The target is a type II toxin-antitoxin system PemK/MazF family toxin from Azospirillum doebereinerae.

Target sequence: MKRGDLVTIAQKGDYECKPRPAIVIQSDFFDAMDSVTVCLLTGERTEIATIRPALEPDEMNSLRERSWVQVDKIATIRRERVGKIFGRVSDTDMKRITASVAVFLGIA

Starting nanobody (VHH), numbered sequentially along the chain: QVQLVESGGGLVQPGGRLRLSCAASGFTDRIHTMQWYRQSPGTERELVAAIGSSGVFKDYGDSVKGRFTISRDNAKTTVYLEMNSLKPEDTATYYCSAFTWNGDYWGRGTQVTVSS

Co-folded model of the target and the binder:
């Protein structure tokens, strides 16, 4: 797994078993760890959409619909809970996501 | 009914090559991304390669970059894995998988053994 990969996450207690999409935000330097840090994606517009970068479907990211990166819902999960890698965001989109994470965390 | 059927596994000498195939059938939803994973006994399943629906997105595990190539025939809903310069550490069960927005699907796997 690499930074900018789009992955599926299994959530405990999810009765519908639909994949939950997320983006890997940790540095590739830490790829050997037994955990991975991600931001969840949503297809639902929210009242704080200005902080959540929008991603438009393209051939690289393989998204079905316009999605928002939930930079306010950063999660560190066990590596075995990552299901599948299904796409990858562009470098341009990853720069936008990075900037939003920095703003949310108060480091920019 | 949904099926993923792998083929092309076998025994090969180090430095050899194999081509795996995975045929998808029975899907009513569009298949977005297809993947190859592998697992050896006592290890976690790891990504080998992934390919998006248009073939533009491709990803490879670090240990196979430059040696393995994923490709796709959307007309036949088939994905291929060309494995070159095979090493003993590539010995594993190789699983095909298919991602749709409505579900995850896995094949039964095919064994690849690299041994002299």
């Amino acid at each position: 797994m690499k930074r900018g990969d789009l992955v599926t996450i299994a959530q405990k207690g999810d009765y519908e078993c639909k994949p939950r999409p997320a983006i890997v935000i940790q540095s590739d330097f830490f790829d050997a760890m037994d955990s991975v840090t991600v931001c969840l994606l949503t297809g639902e517009r929210t009242e704080i959409a200005t902080i959540r970068p929008a991603l438009e479907p393209d051939e690289m990211n393989s998204l079905r619909e316009r999605s928002w990166v939930q930079v306010d819902k950063i999660a560190t999960i066990r590596r075995e809970r990552v299901g599948k890698i299904f796409g990858r965001v562009s470098d341009t989109d990853m720069k936008r996501i990075t900037a939003s994470v920095a703003v949310f965390l108060g480091i920019a | 009914q949904v099926q993923l059927v792998e083929s092309g596994g076998g025994l090969v000498q180090p430095g050899g090559r194999l081509r795996l195939s995975c045929a998808a059938s029975g899907f009513t939803d569009r298949i977005h991304t297809m993947q190859w994973y592998r697992q050896s006994p006592g290890t976690e399943r790891e990504l080998v390669a992934a390919i998006g629906s248009s073939g533009v997105f491709k990803d490879y595990g670090d240990s196979v970059k430059g040696r393995f190539t994923i490709s796709r025939d959307n007309a036949k809903t088939t994905v291929y894995l060309e494995m070159n310069s095979l090493k003993p550490e590539d010995t594993a069960t190789y699983y095909c998988s298919a991602f749709t927005w409505n579900g995850d699907y896995w094949g039964r796997g095919t064994q690849v053994t690299v041994s002299s």

Every structure and every effect on binding described here comes from computation rather than measurement.

## Mutant 1: Trp101→Tyr

The binder's Trp101, in CDR3, rests against Pro21, Leu63, Arg64 and Phe86 of the target. Upon Trp101→Tyr, the complex is predicted to form less readily, so the starting design remains the parent. The mutant has no reliable binding geometry. A single ring probably cannot cover the surface that the larger indole spans.

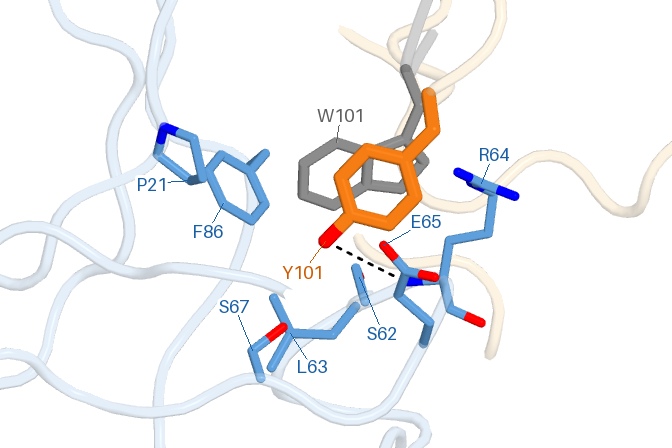
Trp101→Tyr near the target's Pro21, Leu63, Arg64 and Phe86, with the old side chain gray, the new one orange and target residues blue. The close-ups each come from a single predicted structure, whose polar contacts are dashed; a bond that most other predictions lack is treated as absent in the text.

## Mutant 2: Asp104→Gly

Asp104, also in CDR3, lies against the target's Lys84 and forms a salt bridge with it. Should the binder carry Asp104→Gly, its predicted affinity falls, and the parent stays. The mutant cannot be placed with confidence. Glycine removes both charge and side-chain contact, and may also loosen the loop.

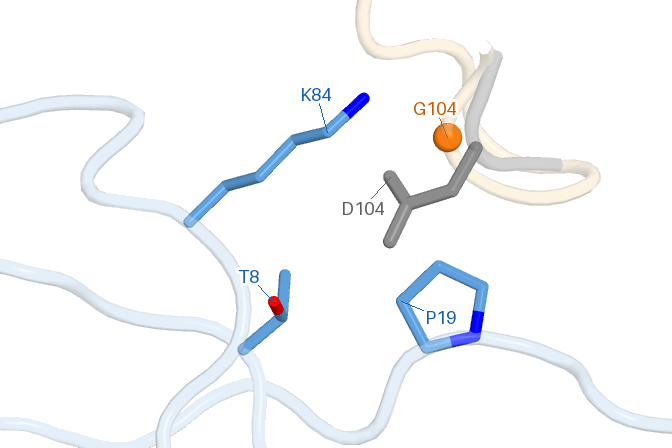
Asp104→Gly, laid onto the parent's pose, near the target's Thr8, Pro19 and Lys84.

## Mutant 3: Asp104→Trp

The same partner of the target's Lys84 now becomes a large aromatic residue. The Asp104→Trp variant is set aside as a weaker predicted binder. Its placement is again uncertain. Since bulk does not help either, the position may prefer a compact, acidic side chain.

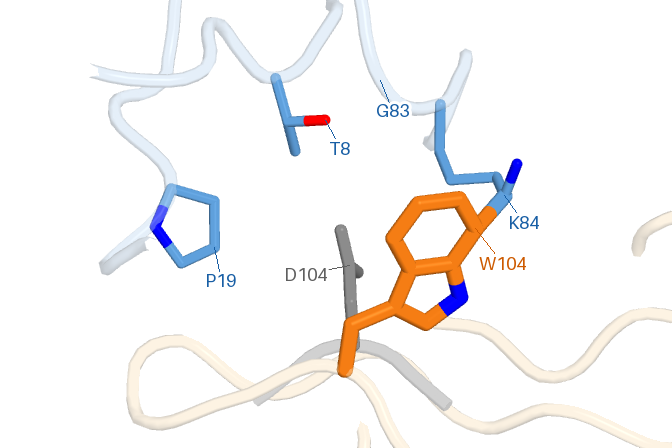
Asp104→Trp beside the target's Thr8, Pro19, Gly83 and Lys84.

## Mutant 4: Tyr105→Arg

Tyr105 of CDR3 hydrogen-bonds to the target's Lys84 through its own backbone. Upon Tyr105→Arg, the modelled complex forms less readily, and the parent is retained. No dependable pose emerges. Arginine has the same backbone atoms, so the cause may be added positive charge near a lysine, or loss of a ring that supports the loop.

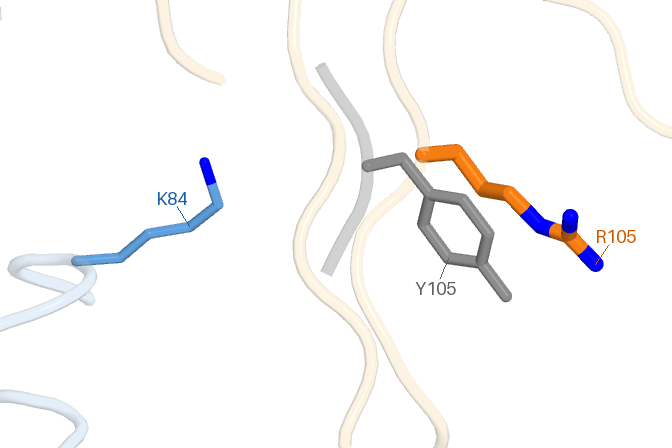
Tyr105→Arg with the target's Lys84.

## Mutant 5: Arg30→Ser

Arg30, in CDR1, makes no lasting contact with the target. Should the binder carry Arg30→Ser, its affinity is expected to rise, and this mutant becomes the parent.

Ser30 makes no lasting contact either. Elsewhere, the binder's Ser97 gains a hydrogen bond to target Lys84, while Ala98 and Tyr105 lose their backbone bonds to that lysine and Gln35 loses its bond to the backbone of target Ile85. These contacts do not explain the gain.

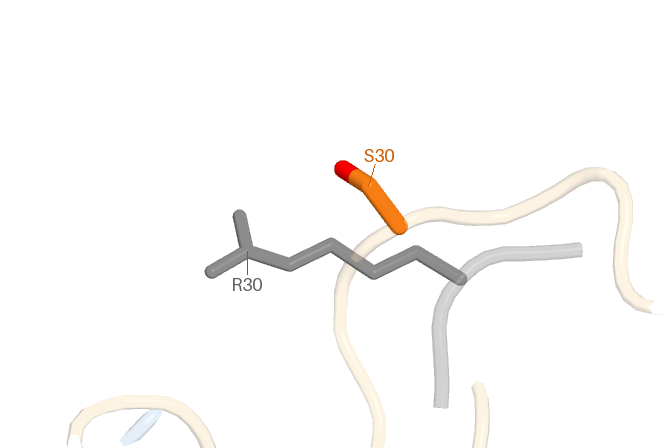
Arg30→Ser, with no target residue close enough to be drawn.

## Mutant 6: Ala50→Val

Ala50, in CDR2, only grazes the target's Ile85. The Ala50→Val variant is dropped, with far weaker predicted binding. It has no well-defined position on the target. A light contact need not mean spare room, and valine's branch may crowd Ile85 or neighboring binder residues.

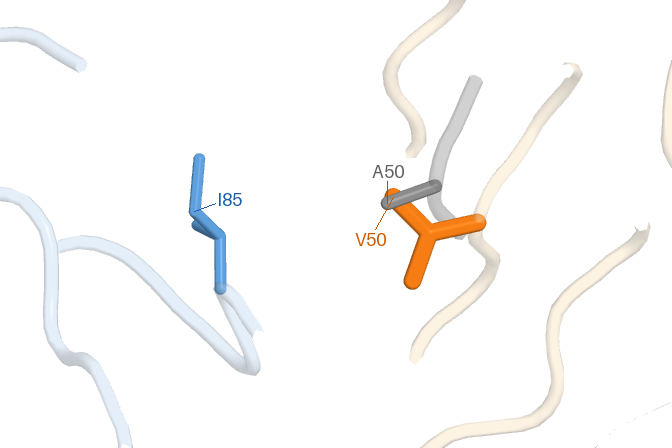
Ala50→Val beside the target's Ile85.

## Mutant 7: Ser54→Ala

Ser54 of CDR2 sits against the target's Glu59. Upon Ser54→Ala, the complex is predicted to form much less readily, and the parent stands. The mutant's placement is unreliable. Only a hydroxyl is removed, which suggests that this group suits the polar surroundings of Glu59 or steadies the CDR2 turn.

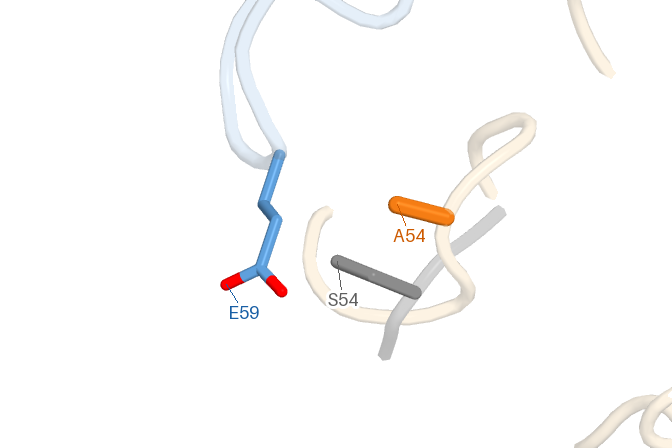
Ser54→Ala beside the target's Glu59.

## Mutant 8: Phe99→Leu

Phe99, in CDR3, contacts Thr8 and Phe86 of the target. Should the binder carry Phe99→Leu, its computed affinity falls sharply, so phenylalanine stays. No trustworthy arrangement is found. Leucine is also hydrophobic, so the shape of the flat ring probably matters.

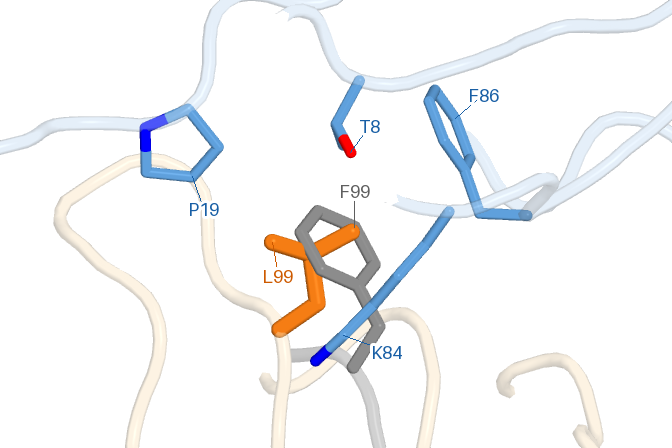
Phe99→Leu among the target's Thr8, Pro19, Lys84 and Phe86.

## Mutant 9: His32→Asn

His32 of CDR1 has no consistent contact with the target. The His32→Asn variant is kept as the new parent, since it is predicted to bind better.

Asn32 hydrogen-bonds to the backbone of target Ser62. Three bonds also return: binder Gln35 to the backbone of target Ile85, and the backbones of binder Ala98 and Tyr105 to target Lys84. The small amide seems to fit where histidine does not, and may help seat the rest of the interface.

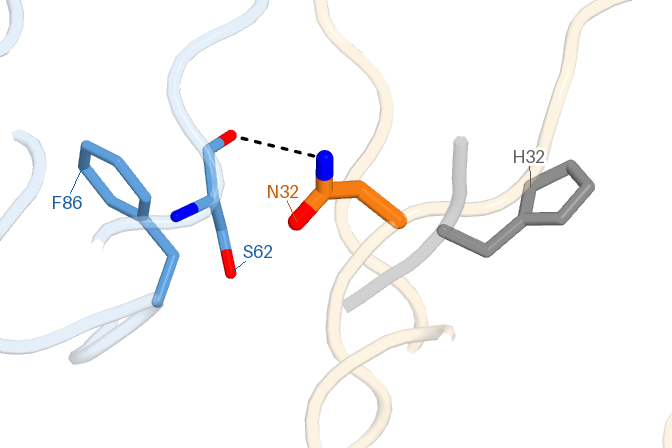
His32→Asn near the target's Ser62 and Phe86.

## Mutant 10: Trp101→Glu

The binder's Trp101 still covers the target's Pro21, Leu63, Arg64 and Phe86. Upon Trp101→Glu, the modelled complex forms far less readily, and the substitution is discarded. The binder adopts a different pose, with Glu101 just brushing target Lys84 and Ile85. Possible pairing with Arg64 apparently cannot replace broad nonpolar contact.

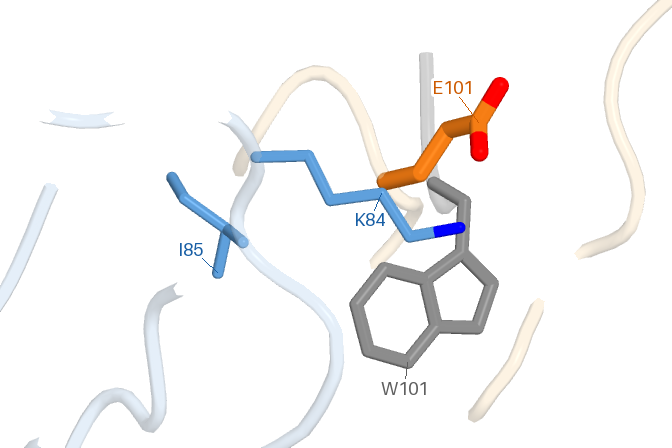
Trp101→Glu near the target's Lys84 and Ile85, with the old binder laid onto the new pose.

## Mutant 11: Phe99→Tyr

This substitution adds a hydroxyl to the binder ring that touches target Thr8 and Phe86. Should the binder carry Phe99→Tyr, its predicted affinity falls steeply, and the parent is unchanged.

Tyr99 keeps both contacts and also reaches target Pro19, but the binder's Gln35 and Tyr105 lose their hydrogen bonds to target Ile85 and Lys84. The hydroxyl may push the partners out of register. Together with leucine, this points to a site closely matched to phenylalanine.

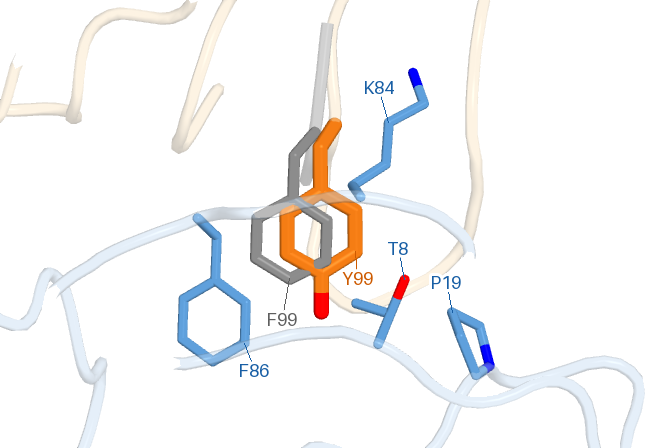
Phe99→Tyr among the target's Thr8, Pro19, Lys84 and Phe86.

## Mutant 12: Ala98→Gly

The backbone of Ala98, in CDR3, hydrogen-bonds to the target's Lys84. The Ala98→Gly variant is expected to bind much more weakly and is dropped.

Gly98 holds no stable contact. The binder's Tyr105 and Trp106 also lose their interactions with target Lys84, and Trp101 leaves target Leu63. Such scattered losses suggest that glycine makes the base of CDR3 too flexible.

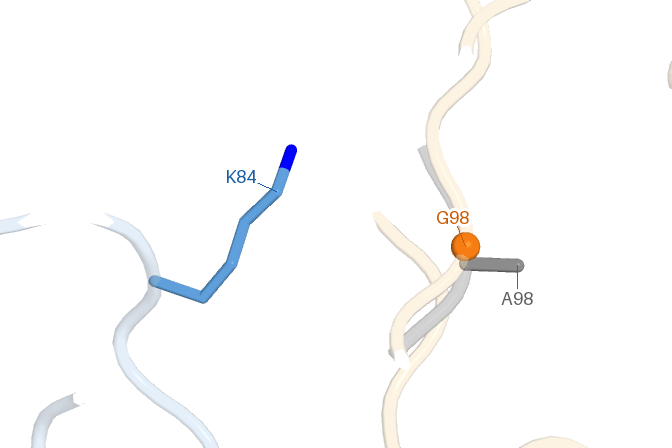
Ala98→Gly beside the target's Lys84.

## Mutant 13: Asn102→Ser

Asn102 of CDR3 lightly touches the target's Lys18 and Arg64. Upon Asn102→Ser, the complex is predicted to form about as readily, and the parent stays.

Ser102 skims target Pro19, and the salt bridge between binder Asp104 and target Lys84 disappears. Position 102 looks peripheral, and the salt bridge alone may not account for the value of Asp104.

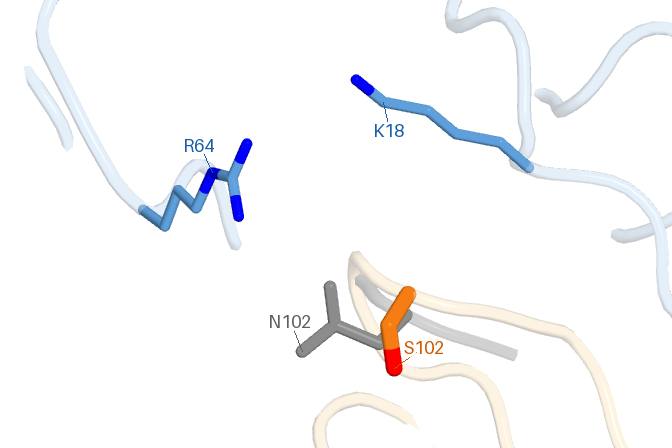
Asn102→Ser near the target's Lys18 and Arg64.

## Mutant 14: Asp104→Tyr

In the parent, Asp104 both contacts and pairs its charge with the target's Lys84. Should the binder carry Asp104→Tyr, its modelled affinity drops greatly, so aspartate is retained. As with glycine and tryptophan, the pose is uncertain. Aspartate probably contributes through size and loop shape as well as charge.

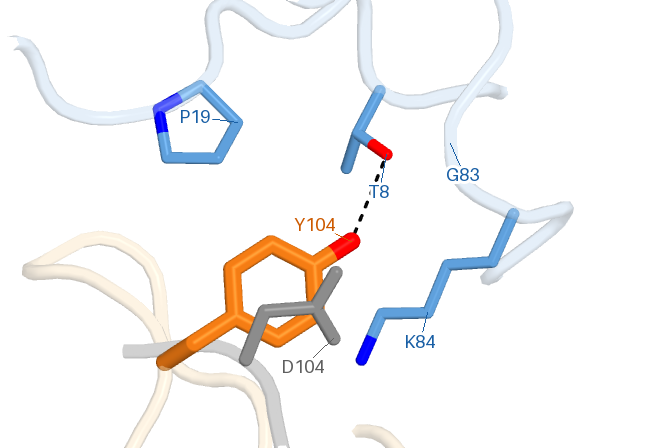
Asp104→Tyr beside the target's Thr8, Pro19, Gly83 and Lys84.

## Mutant 15: Asn32→Asp

The binder's Asn32 hydrogen-bonds to the backbone of target Ser62. The Asn32→Asp variant is not carried forward, as its predicted binding is far weaker. It cannot be positioned reliably. Aspartate has nearly the same shape but adds negative charge and lacks the amide's hydrogen-bond donor, so a small, neutral donor seems preferred.

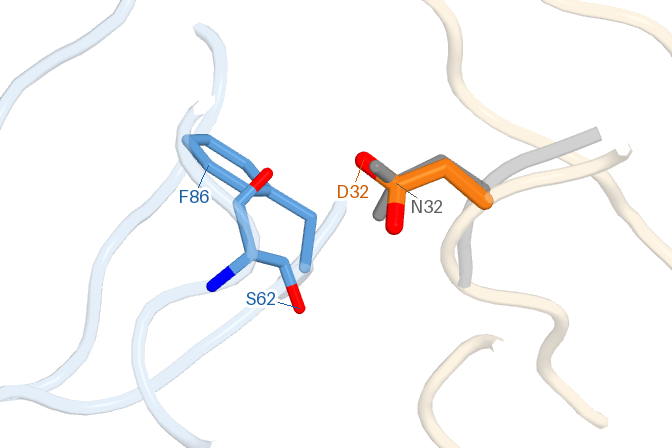
Asn32→Asp, laid onto the parent's pose, near the target's Ser62 and Phe86.

## Mutant 16: Trp101→Asp

A short acid now replaces the binder's indole against target Pro21, Leu63, Arg64 and Phe86. Upon Trp101→Asp, the computed complex forms much less readily, and tryptophan stays. No convincing pose is obtained. As with tyrosine and glutamate, the likely problem is lost coverage of this patch.

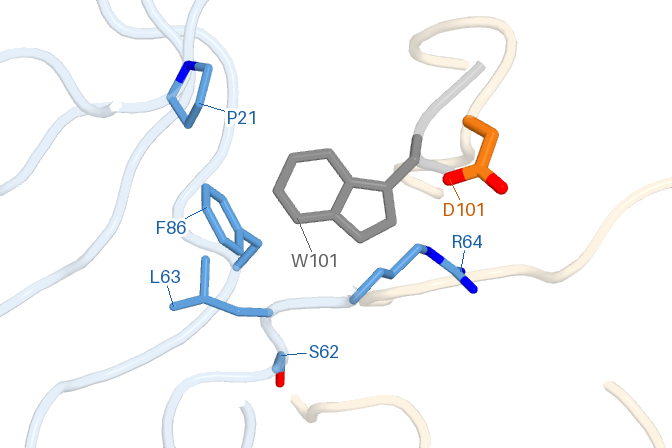
Trp101→Asp near the target's Pro21, Leu63, Arg64 and Phe86.

## Mutant 17: Ser97→Thr

Ser97, at the start of CDR3, lies against the target's Lys84. Should the binder carry Ser97→Thr, its affinity is expected to fall, and the parent is kept.

Thr97 still touches the lysine, but the backbones of binder Ala98 and Tyr105 no longer bond to it. The extra methyl may nudge Lys84 away from these partners.

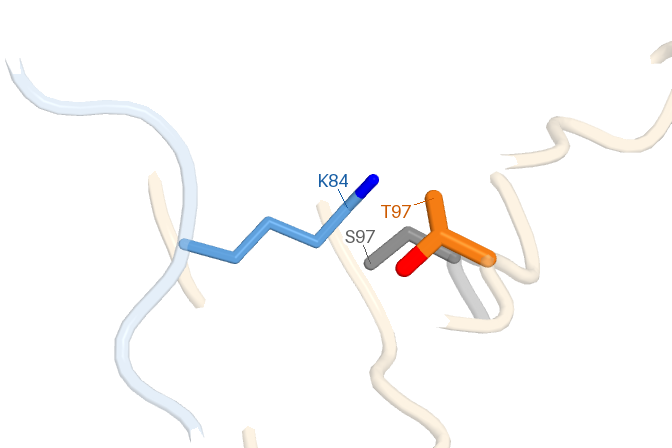
Ser97→Thr beside the target's Lys84.

## Mutant 18: Gly52→Asn

Gly52, in CDR2, makes only marginal contact with the target's Ser62. The Gly52→Asn variant is predicted to bind better and becomes the parent.

Asn52 hydrogen-bonds to target Ser62 and the backbone of target Glu59. The binder's Ser54 also bonds to that backbone, Phe57 reaches target Ile85, and Gln35 switches its bond from Ile85 to target Lys84. Binder Ala98 loses its bond to Lys84, and Trp101 its contact with target Leu63. The amide probably fills a gap and anchors CDR2 well enough to outweigh these losses.

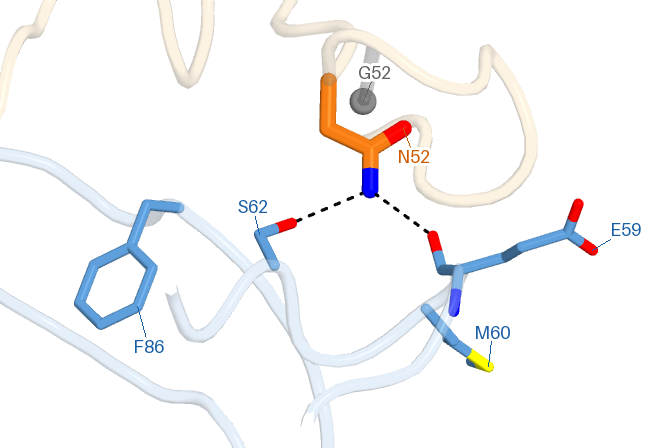
Gly52→Asn among the target's Glu59, Met60, Ser62 and Phe86.

## What the target wants from a binder

The best design carries Arg30→Ser, His32→Asn and Gly52→Asn. It is predicted to bind far better than the starting nanobody, although its modelled interface is only moderately certain.

Final sequence: QVQLVESGGGLVQPGGRLRLSCAASGFTDSINTMQWYRQSPGTERELVAAINSSGVFKDYGDSVKGRFTISRDNAKTTVYLEMNSLKPEDTATYYCSAFTWNGDYWGRGTQVTVSS

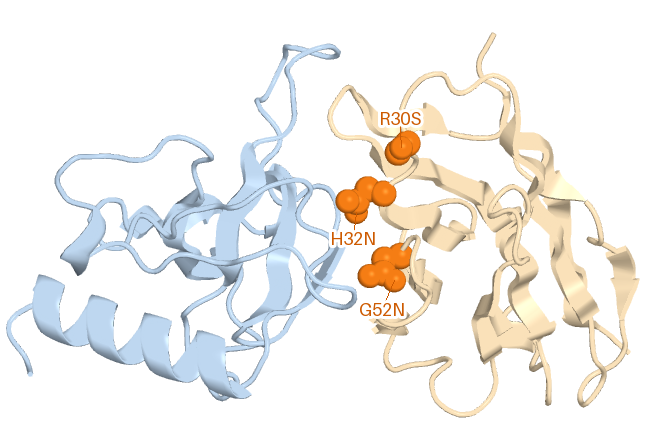
The final complex, with the target pale blue, the binder pale orange and the side chains that differ from the start as orange spheres.

The predictions favor aromatic residues around the target's Phe86. Binder position 99 prefers phenylalanine, and position 101 prefers tryptophan, which also covers target Pro21 and Arg64. The binder's Thr33 and Phe57 contact Phe86 too, but neither is varied here.

Along the target's loop from Glu59 to Ser62, the predictions favor small, neutral hydrogen-bonding side chains: asparagine at binder positions 32 and 52, and serine at 54. Around the target's Lys84, they favor the binder's existing Ser97, Ala98, Asp104 and Tyr105, even though the individual bonds shift and the final model has no salt bridge there. Serine is favored over arginine at binder position 30, for reasons the contacts leave open, while 102 accepts asparagine or serine.

On the binder, the predictions argue against added bulk at 50, 97 and 104, glycine at 98 or 104, acids at 32 or 101, arginine at 105, and removing the hydroxyl at 54. Even conservative replacements of Phe99 and Trp101 are expected to weaken binding.